# Mutating a minibinder against an Oligoflexus nucleotidyltransferase family protein

Target sequence: MAIKISFDAQQLQEFCEEQKVKRLALFGSVLRDDFSPNSDIDVLVEFEEGQTPSLLWWPDMLERLSKIFGGRKVDLVTLKSLNPRLKPIVLAEAVNQYVQKR

Starting binder: SPRLAELARRIKELAVRLEAVAGKDPQAYIDTLNEIISALEEYDRITTDPAAKERARRYLAFFRRRRHNYLNPR

This is the structural model for those sequences.
Amino acid sequence: MAIKISFDAQQLQEFCEEQKVKRLALFGSVLRDDFSPNSDIDVLVEFEEGQTPSLLWWPDMLERLSKIFGGRKVDLVTLKSLNPRLKPIVLAEAVNQYVQKR
Amino acid sequence: SPRLAELARRIKELAVRLEAVAGKDPQAYIDTLNEIISALEEYDRITTDPAAKERARRYLAFFRRRRHNYLNPR
Repeated sequence: MAIKISFDAQQLQEFCEEQKVKRLALFGSVLRDDFSPNSDIDVLVEFEEGQTPSLLWWPDMLERLSKIFGGRKVDLVTLKSLNPRLKPIVLAEAVNQYVQKR
Repeated sequence: SPRLAELARRIKELAVRLEAVAGKDPQAYIDTLNEIISALEEYDRITTDPAAKERARRYLAFFRRRRHNYLNPR
């Protein structure tokens, strides 16, 4: 499934390396034809074990991700923070944009 | 202010609790989000420091959006 937004992959890689991200994927409307200029970017993130940033740091991370995604608002979630009804849907559709190399 | 310090400590403790219940107890997750939002609302109401108000409002935007998206999973 093709994503409906362009962004600088190097900037995303630098963000993920700095924040100890193991995997970052896009899901939701960014994968669909109803994606619009006002649509938010839904991001699924998995951090390295023991490296999940404090939730009090997340607004700063979101501002940086927003800049990477062209100023759009970003909804950043982990699998644990997803509503359980969404979890199987998101796992089936999410498209990786960064996967940490071993 | 002693009340502001207490609220700041409580918000930090609630953020830790939110992560602890995530993926385990949906009702506790929502209840903890509501508690964080209420504590931030009080902090915003009583602080007279413009920088502290701005920080509280950034956190409110984040936690209110998280609550909205969790309750409206579309």

All structures and outcomes described here were predicted by computer, and none was measured experimentally.

## 1. N69Y and P73D

Swapping in N69Y and P73D was predicted to weaken binding. The binder's N69 had hydrogen-bonded to target D75, and its loop residue P73 had rested against target N83 and L86. The mutant could not be placed reliably on the target, so the starting design remained the current lead.

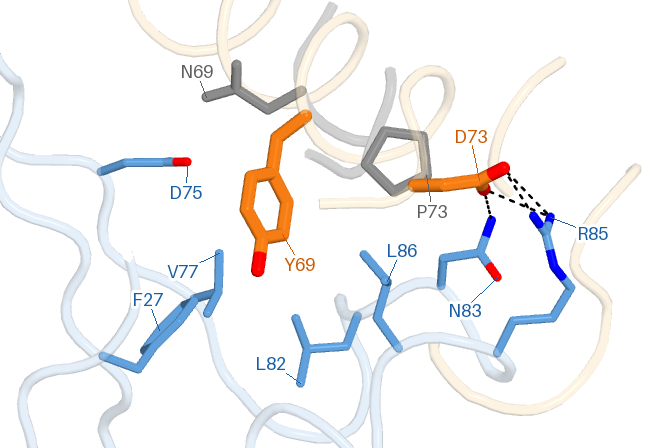
N69Y and P73D near target D75, N83 and L86, with old side chains gray, new ones orange and target residues blue. In every panel, a dashed line is a polar contact in that particular model; only those that persist from model to model count as bonds in the text.

## 2. L18K and Y29H

Predicted binding after L18K and Y29H was much weaker. L18, in the binder's first helix, had touched target L55, while Y29, in the second, had met target S81. Both replacements were more polar, but no dependable complex emerged to show which mattered.

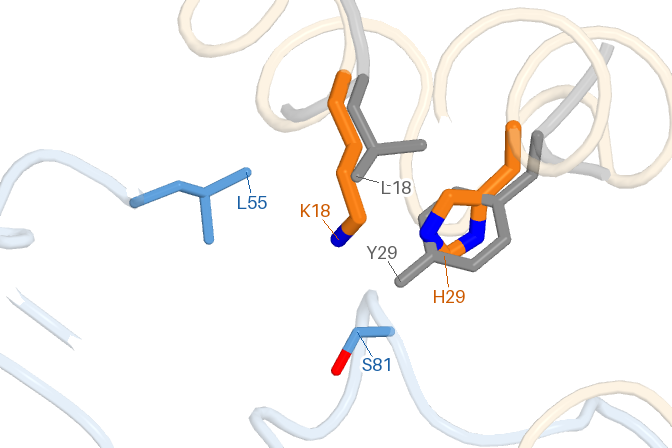
L18K and Y29H with target L55 and S81.

## 3. R58M and F63Y

The R58M and F63Y mutations, both in the third helix, hurt predicted binding badly. The mutant's placement was uncertain. Methionine could not replace arginine's salt bridges to target D60 and E63, and tyrosine added a hydroxyl where phenylalanine had met the nonpolar target residues L55 and L56.

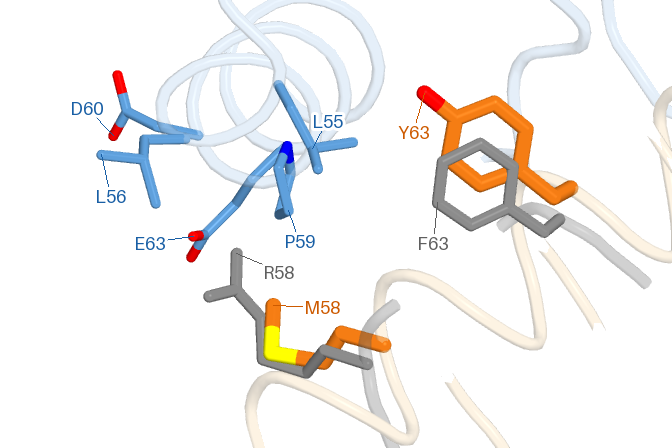
R58M and F63Y with target L55, L56, P59, D60 and E63.

## 4. A22Y and P73I

Judged against the current lead, A22Y with P73I conferred greatly diminished predicted binding. The small A22 had nestled against target K80. Crowding there, or loss of proline's rigidity beside target N83 and L86, might explain why no convincing binding mode was found.

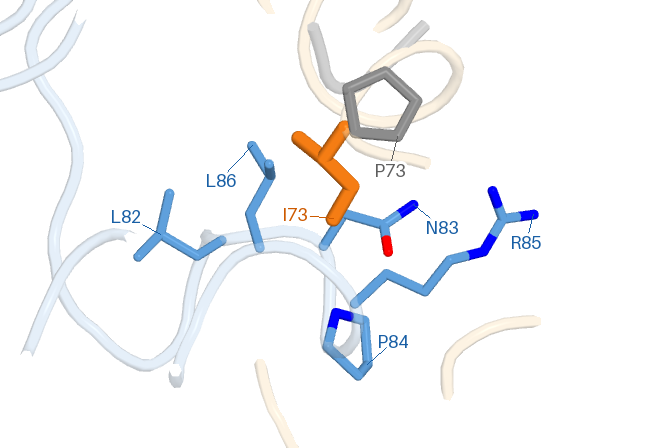
P73I, overlaid on the earlier design's pose, near target N83 and L86.

## 5. F62M

Swapping in F62M gave a stronger predicted binder, which became the current lead. In the third helix, methionine kept phenylalanine's contacts with target W58, P59 and L62, as suited a flexible nonpolar side chain. However, it lost target L55, and binder F63 lost target L55 and L56. The contacts did not explain the gain.

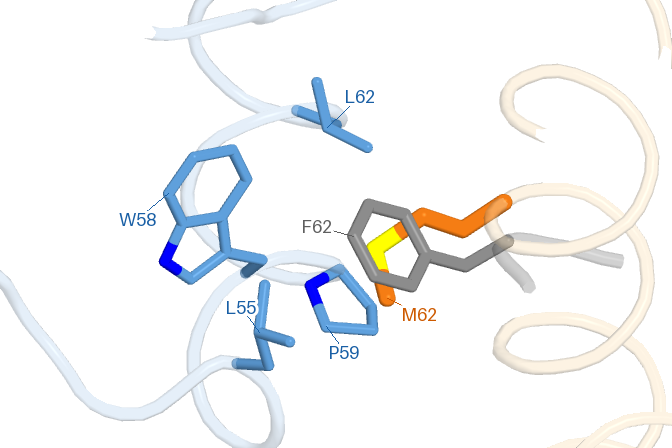
F62M among target L55, W58, P59 and L62.

## 6. Y59A and P73V

Binding after Y59A and P73V was computed to be much weaker, with no reliable arrangement of the two proteins. Binder Y59 had covered target L56 and P59 and hydrogen-bonded to the L56 backbone. Alanine was probably too small to fill that space, although the proline substitution could also have contributed.

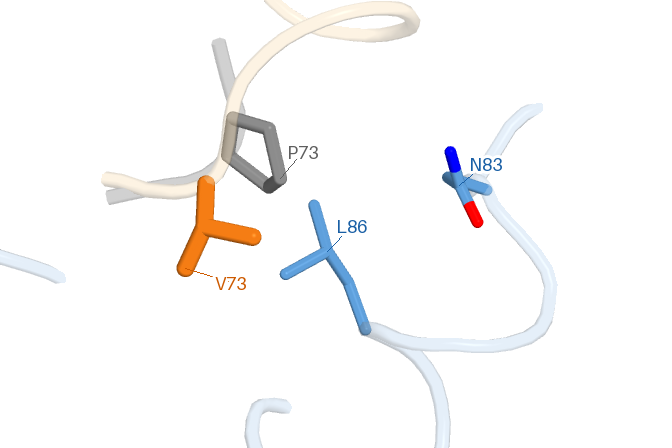
P73V beside target N83 and L86.

## 7. R66D and R74S

The R66D and R74S mutations hurt predicted binding severely and left the complex ill-defined. Binder R66 had hydrogen-bonded to the backbone of target L76, whereas R74 had only grazed target L86. A short, charged aspartate plausibly suited the nearby nonpolar surface poorly, but its effect was not isolated.

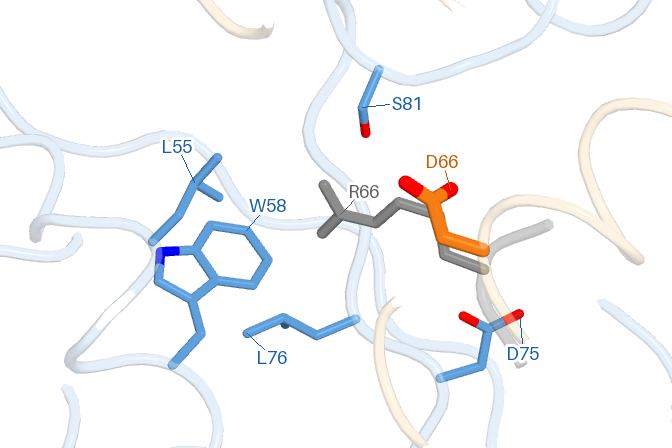
R66D near target L55, W58, D75, L76 and S81.

## 8. A22S and R65Y

Relative to the current lead, A22S with R65Y conferred diminished predicted binding. Serine gained hydrogen bonds to the backbone of target K80 and S81, while binder Y29 lost contact with S81. In the third helix, Y65 still touched target K73 and D75 but exchanged arginine's salt bridge with target D40 for a hydrogen bond. The lost charge pairing may have outweighed the new bonds.

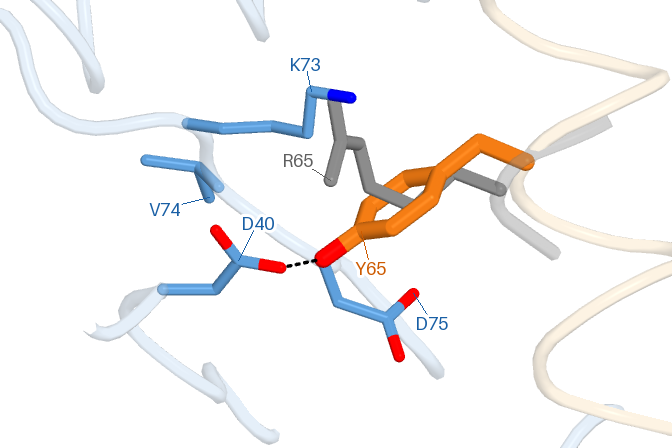
R65Y with target D40, K73, V74 and D75.

## 9. M62F and R66F

Swapping in M62F and R66F produced a stronger predicted binder and a new lead. F66 gave up arginine's hydrogen bond to target L76 and lay against target L55 and W58, a natural setting for an aromatic ring. Binder F62 and F63 recovered their original contacts, and R65 gained a salt bridge to target D75, although E19 left target L55. Because M62F restored the starting residue, R66F alone accounted for the advance over the starting design.

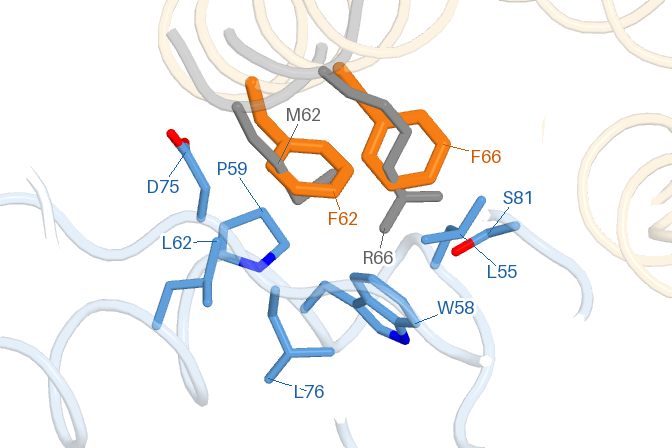
M62F and R66F with target L55, W58, P59, L62 and L76.

## 10. R65L

Predicted binding after R65L was much weaker, and the mutant had no trustworthy docked position. Despite lying near the positive target K73, arginine had formed salt bridges with target D40 and D75. Leucine offered neither charge nor hydrogen bonding, suggesting that this acidic patch needed a polar partner.

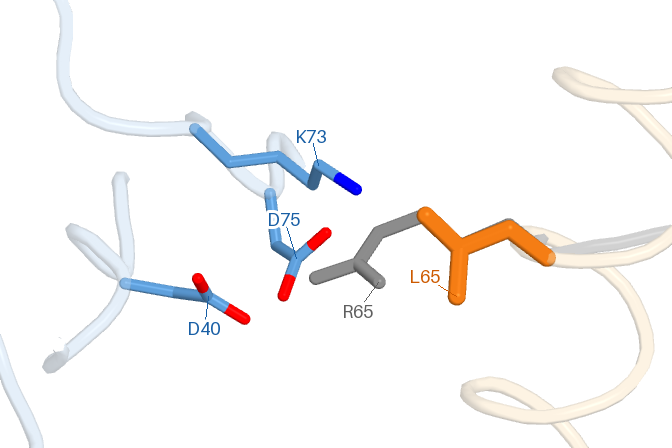
R65L, overlaid on the earlier design's pose, near target D40, K73 and D75.

## 11. L18E and R67K

The L18E and R67K mutations helped predicted binding greatly, and both were carried forward. Glutamate touched target L55 as leucine had, and neither residue at binder position 67 engaged the target consistently. These contacts neither explained the gain nor showed which mutation produced it.

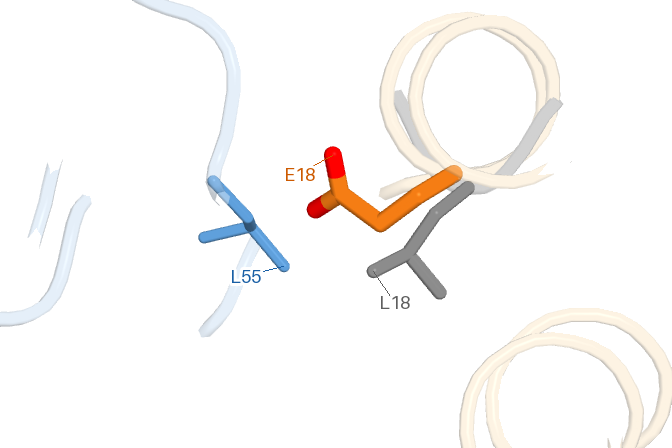
L18E beside target L55.

## 12. E54R and Y59L

Judged against the current lead, E54R with Y59L conferred improved predicted binding, and this mutant took its place. Leucine kept tyrosine's contacts with target L56 and P59 without the backbone hydrogen bond, suggesting that nonpolar packing sufficed there. Binder position 54 made no lasting target contact before or after, but its charge reversal could have contributed.

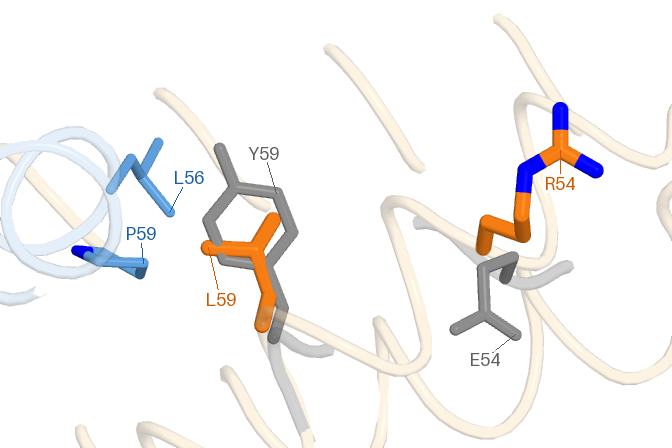
Y59L and E54R, shown with target L56 and P59.

## 13. L59W and Y70Q

Swapping in L59W and Y70Q left a much weaker predicted binder. The bulky tryptophan kept target P59 but lost L56. Binder Y70, in the third helix, had lain along target S81, L82 and N83, with a backbone hydrogen bond to N83; glutamine retained none of this. Binder A22 and G23 also lost target K80, and Y29 lost target S81, suggesting that this whole edge had loosened.

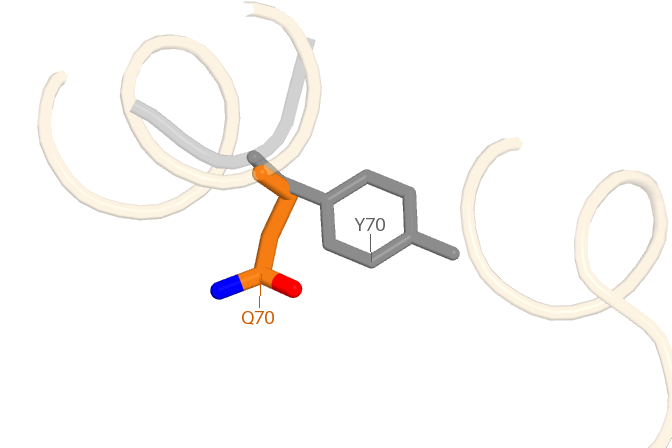
Y70Q, with the old binder overlaid on the new pose and no target residue close enough to draw.

## 14. L59K

Binding after L59K was predicted to be much weaker. Lysine still touched target L56 but no longer reached target P59. This single mutation suggested that a charged, flexible side chain covered the nonpolar patch poorly.

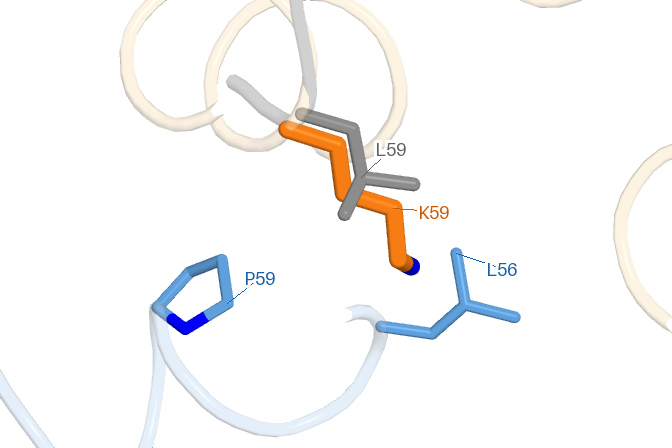
L59K with target L56 and P59.

## 15. E18L and G23S

The E18L and G23S mutations hurt predicted binding. Binder position 18 still touched target L55. In the loop, serine preserved glycine's backbone hydrogen bond to target K80 and added packing against it. The contacts offered no explanation, although the result was consistent with a preference for glutamate at 18, glycine at 23, or both.

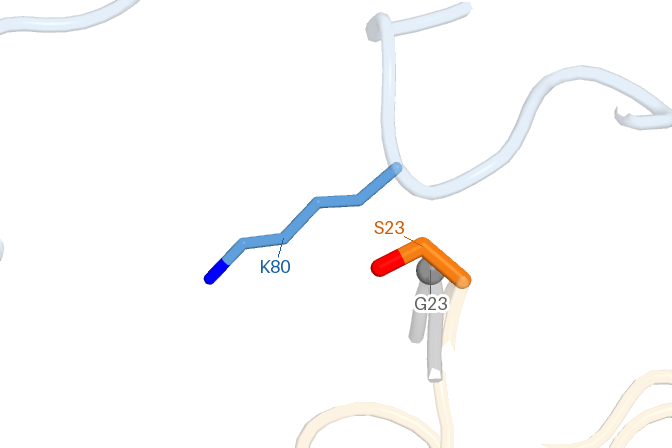
G23S beside target K80.

## 16. R58L and F66R

Compared with the current lead, R58L with F66R conferred greatly diminished predicted binding. Leucine still touched target P59 but lost arginine's hydrogen bond to its backbone and the salt bridges to target D60 and E63. R66 only brushed target L55, W58, L76 and S81, where phenylalanine had sat against all but L76. A new contact between binder Y70 and target P84 apparently could not compensate.

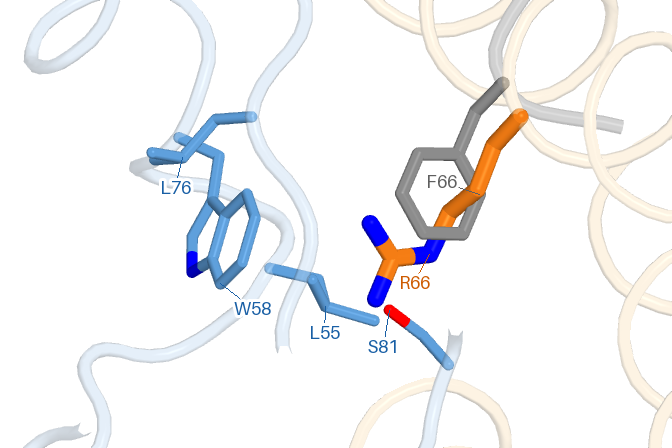
F66R near target L55, W58, L76 and S81.

## What the predictions favored

The best design was mutant 12, which carried L18E, E54R, Y59L, R66F and R67K. It was predicted to bind much better than the starting design, and its interface was modelled with confidence.

Final binder: SPRLAELARRIKELAVREEAVAGKDPQAYIDTLNEIISALEEYDRITTDPAAKRRARRLLAFFRRFKHNYLNPR

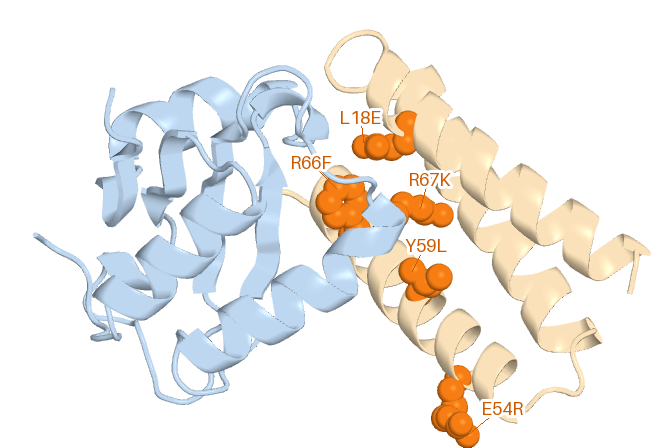
The final complex, with the target pale blue, the binder pale orange and side chains differing from the start as orange spheres.

The predictions favored a nonpolar face on the binder's third helix, with L59, F62, F63 and F66 covering target L55, L56, W58, P59 and L62. Phenylalanine outperformed arginine at 66, and methionine was also acceptable at 62. Flanking this face, binder R58 paired with target D60 and E63, and R65 with target D40 and D75.

Binder Y70 and P73 held the target stretch from S81 to L86, while the small A22 and G23 met target K80. Evidence for these four positions, and for R58 and F63, came only from paired mutations. E18 with K67 was also favored, for reasons the contacts left open.

The clearest substitutions to avoid were lysine at 59 and leucine at 65. More tentatively, the predictions argued against very small or very bulky residues at 59, charge at 66, and removal of R58, Y70 or P73.